# Reading mutations in a minibinder against a CBS domain-containing protein

The target is a CBS domain-containing protein from Chloroflexota.

Target sequence: MLRRDAMLTTNDLMTIDPETVTQDVSLREVVTAMNRANIRQILVVEGKKLVGIVTDRDVRLAVNSPLTAEEPLERLELLNEFTAKDCMTPNPRSVTPETPIHKVAELLSMYKFGALPVVKDDELVGIITVTDLLNQMALIPEPEK

Starting binder: SAYMLMPFKIYVILFDVIVHQAPPGEFDDYERRIREKQDEFRRALGSSDAKKVRILKEITSLAMEMKNEVERANQ

Computed backbone of the complex, before any changes:
Amino acid sequence: MLRRDAMLTTNDLMTIDPETVTQDVSLREVVTAMNRANIRQILVVEGKKLVGIVTDRDVRLAVNSPLTAEEPLERLELLNEFTAKDCMTPNPRSVTPETPIHKVAELLSMYKFGALPVVKDDELVGIITVTDLLNQMALIPEPEK
Amino acid sequence: SAYMLMPFKIYVILFDVIVHQAPPGEFDDYERRIREKQDEFRRALGSSDAKKVRILKEITSLAMEMKNEVERANQ
């Protein structure tokens, strides 16, 4: 139950152990992981350190660009040849477990992200999403008479 | 009282994110319905907490429906 007077933070709502890949995995592996987890972006780590993020748009741009692929077979080969490092956004914006949820909402809106990684002591610890915030707001208790 | 104003502001912000993710022109009905509920909330600021919470829950339900449909449309 929500405590009406307590400030909710990212730690209260985040998903622990978010889906990740390493920098050297192929884009095919990235797409497979996204599809398996039903997510449109995946976090890239080096050990436990967040180093990047890859969206499904990033993958499509990498393999469908006129400068990189001219034929459908070439696109399939690029999925195996390009890695997460090749198409990721490096050093993405993150929040900490202590970040208040109203600040998380502001960041999601400012950068038009569906999700933000959560980092503590240079280690990836979670992910917090628009859905997490919406679910929490749905739990606001009815006032009692 | 102000206890519902912070959640409302968060919902307005989150709705803007969902709209940004939506294919243009395909979700106008959801957008209209949610904006109407947001206006209803603004008009209800002097009303009972029960009425304000009811409107917020309606906004939440519509926003979740829209988000799910946007995700399905983008698959």

All structures and binding outcomes here are computed, and none has been checked by experiment.

## L14S + Q75G

What happens with serine in place of leucine in the binder's helix 1, and glycine at its tail?

Result: Predicted affinity decreases, so the start remains the incumbent, the best design so far. Neither has a reliable pose, so contacts cannot explain the loss.

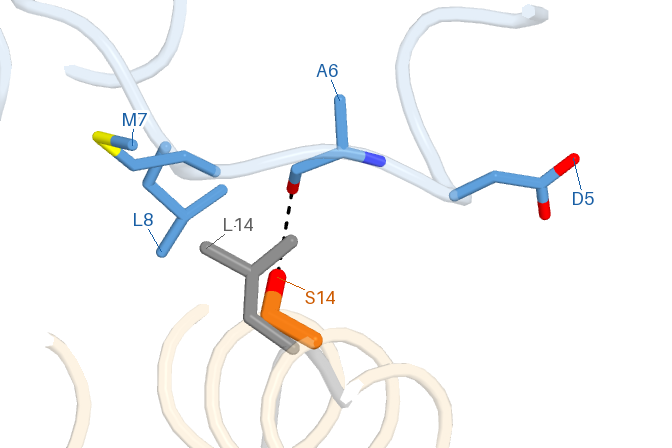
L14S overlaid near target Asp5 to Leu8, with the old side chain gray, the new one orange and target residues blue. Dashes in these pictures mark polar contacts in a single prediction; the text goes by what most predictions agree on, which may be fewer bonds.

## H20D + V53I

How does aspartate in helix 1 fare alongside isoleucine in helix 3?

Result: Predicted affinity is about the same, and the incumbent stays. Neither residue can be placed against the target with confidence.

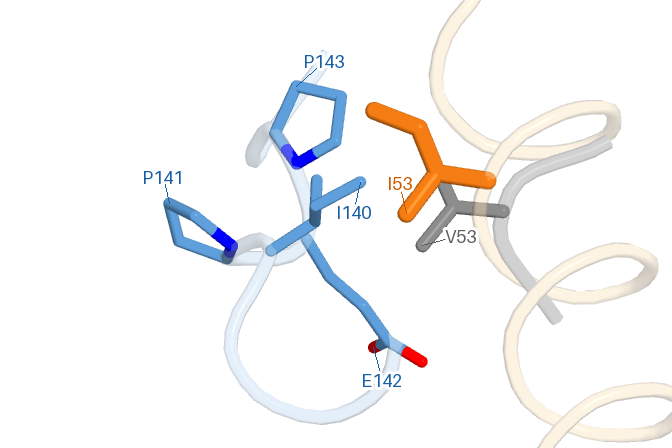
V53I beside target Ile140 to Pro143.

## N74S

Does a smaller polar residue in the tail matter?

Result: Predicted affinity hardly moves. Binder Ser74 makes a backbone hydrogen bond to target Arg60, with no evident benefit, and is not kept.

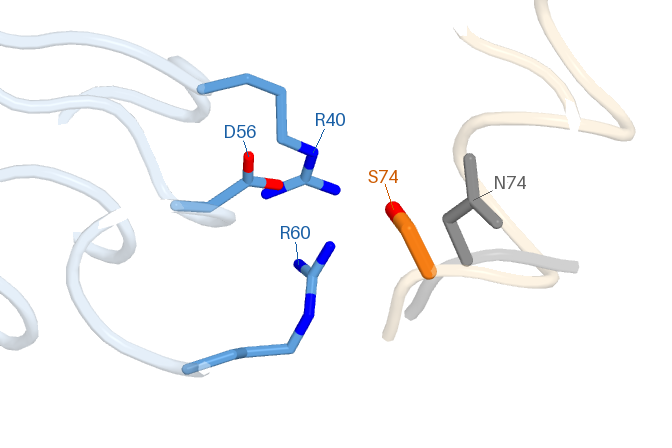
N74S with target Arg40, Asp56 and Arg60.

## Q21N + M64I

What about a shorter amide in helix 1 and a branched side chain in helix 3?

Result: The candidate is level with the incumbent in predicted affinity and is set aside. Its pose is too uncertain to interpret.

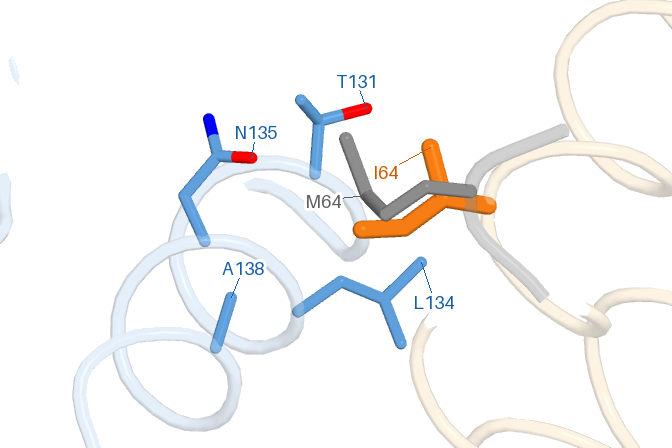
M64I with target Thr131, Leu134, Asn135 and Ala138.

## Y3W + M4L

What follows from a larger ring in the opening loop and leucine at the start of helix 1?

Result: The modelled interface improves, and this candidate becomes the incumbent. A pose emerges in which binder Trp3 lies against target Arg3 and Arg4, while binder Leu4 grazes target Ile140. Tryptophan's broad face may suit arginine, but neither mutation is tested alone.

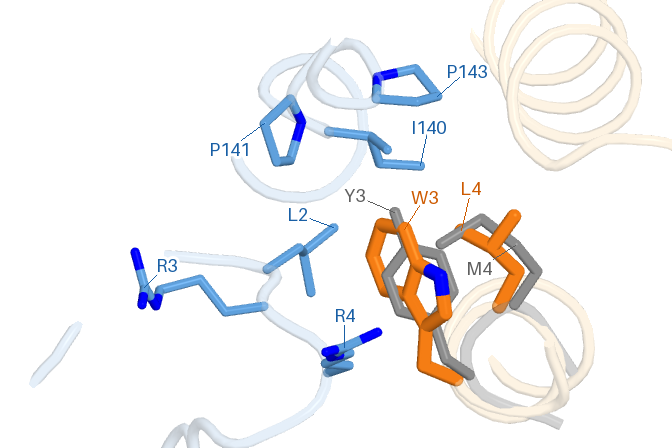
Y3W + M4L with target Arg3, Arg4 and Ile140.

## V53H + Q75E

How do histidine in helix 3 and a terminal glutamate compare?

Result: Predicted affinity holds steady, and neither is kept. Binder His53 hydrogen-bonds to the backbone of target Ile140 and Pro141, and binder Glu75 forms a salt bridge with target Arg40. Binder Leu56 and Lys57 lose interactions with Ile140, perhaps cancelling those gains.

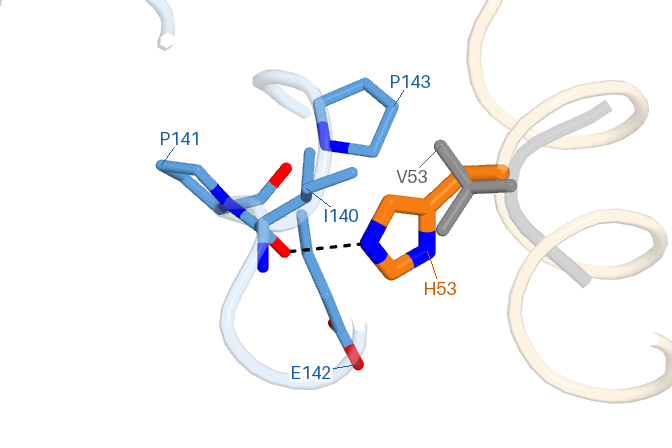
V53H beside target Ile140 to Pro143.

## I13D + V70M

What if a helix 1 isoleucine becomes an acid and a helix 3 valine becomes methionine?

Result: Predicted affinity increases greatly, and both mutations carry forward. Where binder Ile13 rests on target Ala105 and Glu106, its replacement only brushes target Ser109. The pose shifts, bringing binder Ile10 onto Ala105 and Glu106, and binder Leu14 onto target Leu108. Binder Met70 just reaches target Arg40. Reseating helix 1 may explain the gain, though the credit belongs to the pair.

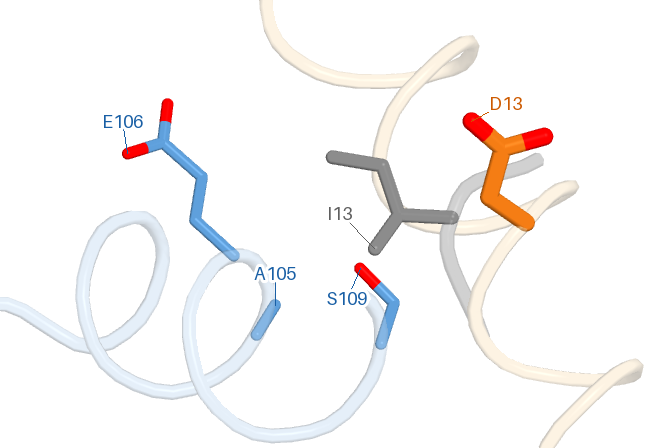
I13D with target Ala105, Glu106 and Ser109.

## Y11L

What does exchanging a helix 1 tyrosine for leucine do?

Result: The modelled interface improves substantially, giving a new incumbent. Binder Tyr11 contacts target Ala105 and Met137, whereas leucine keeps only Met137. The binder shifts, and its Ile10 settles against target Ile101, His102 and Met137, although its Leu14 leaves target Leu108 and its Phe15 leaves target Leu134. Removing the ring plausibly lets the helix fit this largely nonpolar surface better.

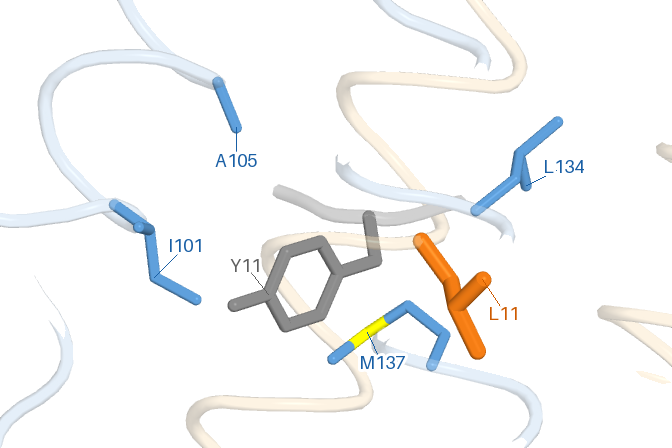
Y11L with target Ile101, Ala105, Leu134 and Met137.

## V17E

How does glutamate compare with valine further along helix 1?

Result: Predicted affinity decreases, so valine stays. Binder Val17 touches target Leu108, Ser109 and Val130, while glutamate reaches target Gly114 and Val130. The pose moves, pulling binder Ile10 off target Ile101, His102 and Met137. A charge probably sits poorly in this partly hydrophobic patch.

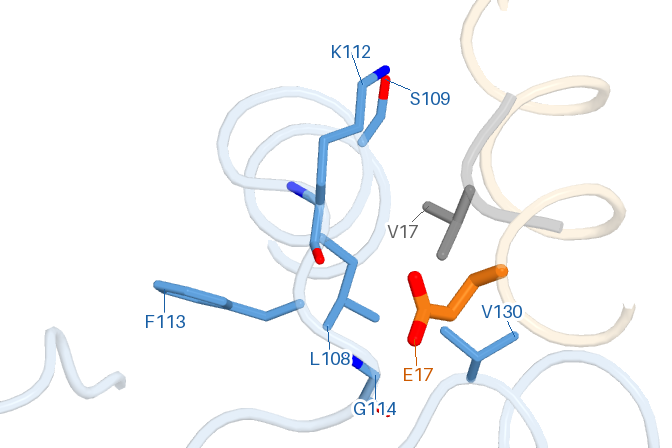
V17E with target Leu108, Ser109, Gly114 and Val130.

## W3Y + D13S

What if tyrosine returns to the opening loop while serine enters helix 1?

Result: There is little change in predicted affinity, and the incumbent stands. Binder Tyr3 skims target Leu2 instead of resting on target Arg4. Binder Ser13 still meets target Ala105, suggesting that position 13 needs no charge.

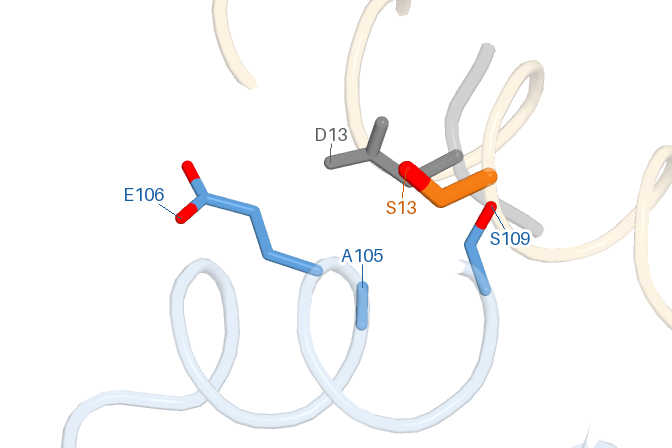
D13S with target Ala105, Glu106 and Ser109.

## L14F

What does an aromatic ring do in the middle of helix 1?

Result: The modelled interface deteriorates sharply, and leucine is retained. Binder Leu14 nestles among target Val130, Leu133 and Leu134. Phenylalanine keeps these and adds target Ala105, but binder Ile10 loses target Met137, and binder Lys67 loses target Val130 and Thr131. The extra bulk seems to disturb neighbouring packing.

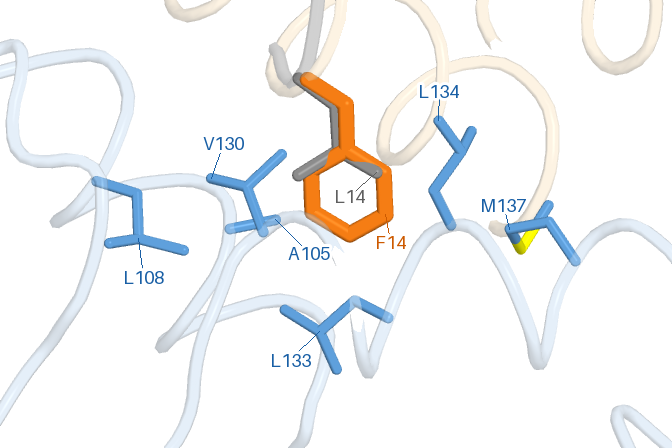
L14F with target Ala105, Val130, Leu133 and Leu134.

## D13N + K67L

What comes of removing a charge from each of helices 1 and 3?

Result: Predicted affinity is essentially unchanged, and neither mutation is adopted. Binder Asn13 meets target Ala105 and Ser109, as aspartate does. Binder Leu67 lacks lysine's hydrogen bond to target Thr131, a loss possibly offset by binder Ala63 reaching target Leu134.

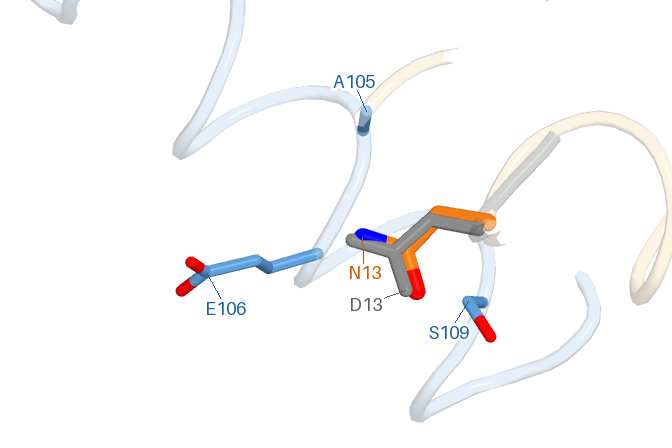
D13N with target Ala105, Glu106 and Ser109.

## D16T

And threonine in place of another helix 1 aspartate?

Result: The incumbent stays, with predicted affinity about equal. Binder Thr16 leans on target Lys112, which aspartate only grazes, while binder Lys67 loses its hydrogen bond to target Thr131. These effects may balance.

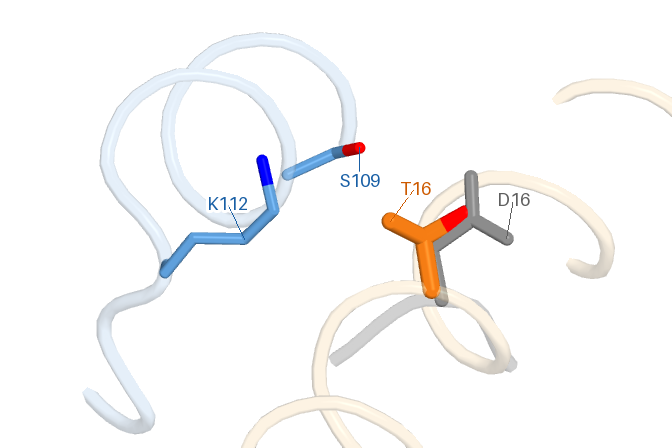
D16T with target Ser109 and Lys112.

## K9Y + L14W

How does helix 1 respond to two new aromatic residues?

Result: Predicted affinity decreases steeply, and the pair is dropped. No reliable pose remains. Binder Lys9 only brushes target Glu106 in the incumbent, so crowding at binder position 14 is the likelier cause, in keeping with L14F.

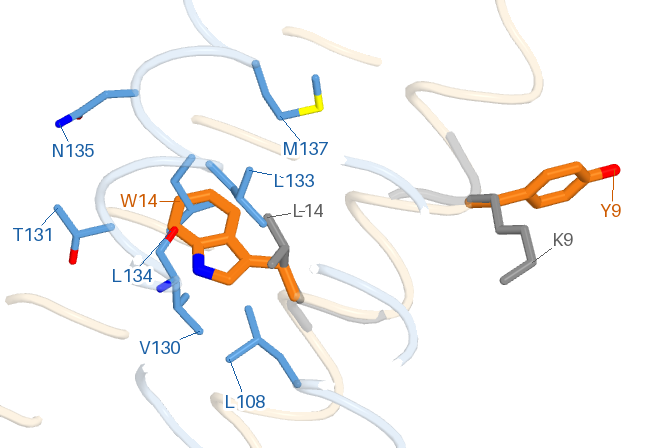
K9Y + L14W overlaid on the incumbent's pose, with target Val130, Leu133 and Leu134.

## M6L + V53F

What about leucine early in helix 1 and phenylalanine in helix 3?

Result: The modelled interface is comparable, and the incumbent holds. Binder Leu6 preserves methionine's contact with target His102. Binder Phe53 adds target Pro141, but binder Leu56 and Lys57 let go of target Ile140, apparently an even trade.

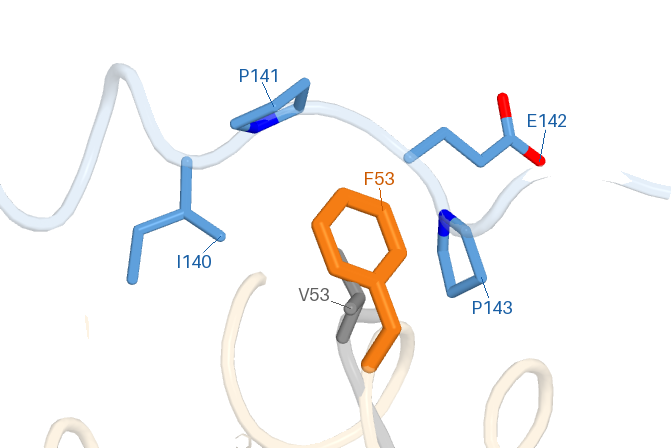
V53F beside target Ile140 to Pro143.

## H20D + P23S

What happens with aspartate late in helix 1 and serine in the following loop?

Result: The modelled interface deteriorates markedly, and both are discarded. Binder His20 rests on target Lys112, which aspartate scarcely reaches despite its opposite charge. The pose shifts, and binder Ile10 leaves target Ile101, His102 and Met137. Binder position 23 makes no lasting contact, but losing proline might loosen the loop. The earlier candidate carrying H20D is neutral but has no reliable pose, so it cannot settle which mutation is responsible.

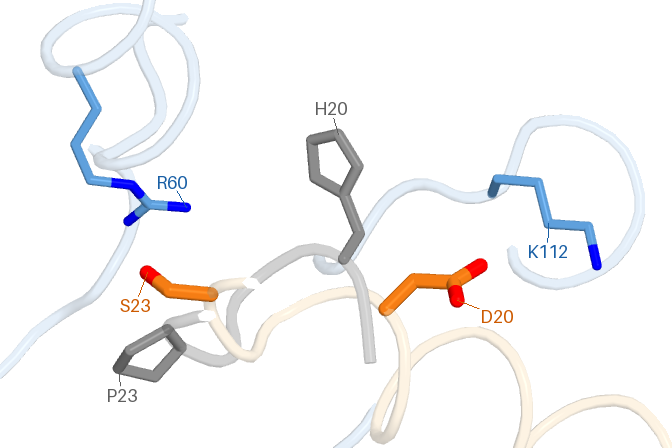
H20D + P23S overlaid near target Arg60 and Lys112.

## M6N + I10V

How does helix 1 fare with an amide at position 6 and a shorter branch at position 10?

Result: A large decrease in predicted affinity leaves the incumbent in place. Binder Asn6 loses target His102, and binder Val10 touches target Ala105 and Glu106 but misses Ile101, His102 and Met137. In the shifted pose, binder Leu14 also leaves target Leu134. Both mutations remove nonpolar surface, and either could contribute.

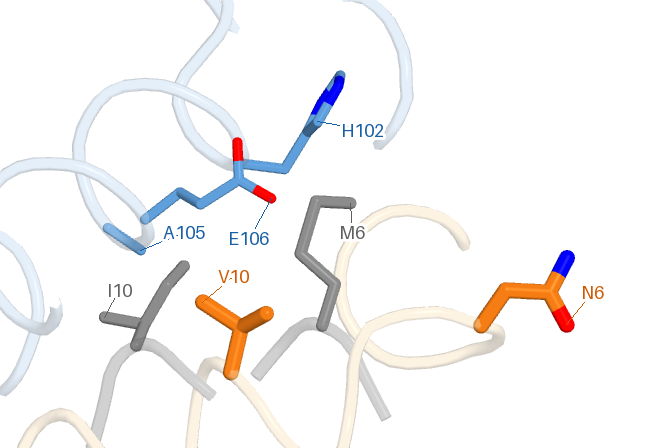
M6N + I10V overlaid near target His102, Ala105 and Glu106.

## I10Q + L11E

What if two adjacent helix 1 residues turn polar?

Result: Predicted affinity decreases heavily, and the candidate is set aside with no dependable pose. Binder Ile10 and Leu11 both cover target Met137 in the incumbent, a role that an amide and an acid probably fill poorly.

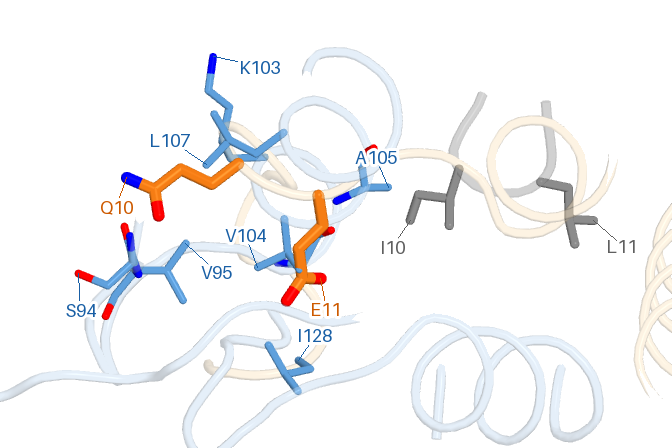
I10Q + L11E overlaid on the incumbent's pose, with target Ile101, Val104 and Ala105.

## L14E

What does a charge do in the middle of helix 1?

Result: The modelled interface deteriorates severely, the pose becomes uncertain, and leucine stays. Burying a carboxylate among target Val130, Leu133 and Leu134 would likely strip it of water without supplying a polar partner.

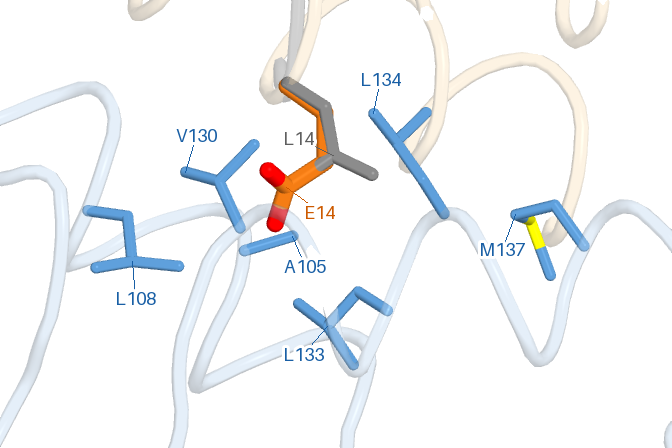
L14E overlaid on the incumbent's pose, with target Val130, Leu133 and Leu134.

## What the target asks of a binder

The best design overall carries Y3W + M4L + Y11L + I13D + V70M, and its predicted affinity is far above that of the start.

Final binder: SAWLLMPFKILVDLFDVIVHQAPPGEFDDYERRIREKQDEFRRALGSSDAKKVRILKEITSLAMEMKNEMERANQ

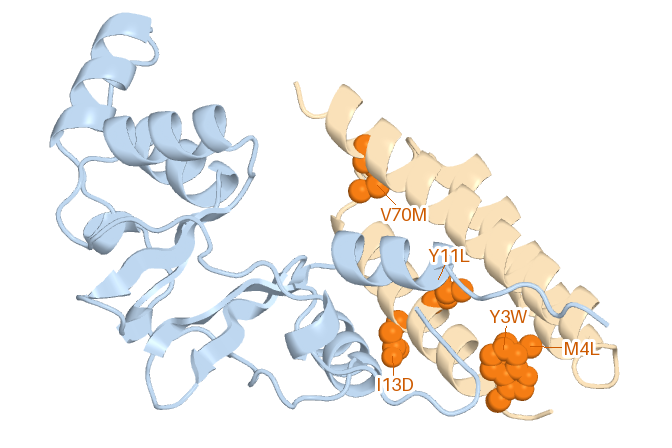
The final complex, with the target pale blue, the binder pale orange and side chains that differ from the start as orange spheres.

The predictions favor an aliphatic face on binder helix 1. Its Ile10 meets target Ile101, His102, Ala105 and Met137, and its Leu11 shares Met137. Binder Leu14 fits among target Val130, Leu133 and Leu134, while binder Val17 covers target Leu108, Ser109 and Val130. Beside this face, binder position 13 appears to suit a small polar residue, with aspartate, serine and asparagine candidates faring alike.

Helix 3 adds modelled support, with binder Thr60 and Met64 on target Leu134, and binder Val53, Leu56 and Lys57 on target Ile140. Candidates with larger residues at position 53 bring no predicted gain.

The predictions disfavor tyrosine at binder position 11, aromatic bulk at 14, and acids at 14 or 17. On the less direct evidence of paired mutations, they also favor keeping position 6 hydrophobic and retaining Ile10, His20 and Pro23. An added contact seems to be worth little if it unseats helix 1.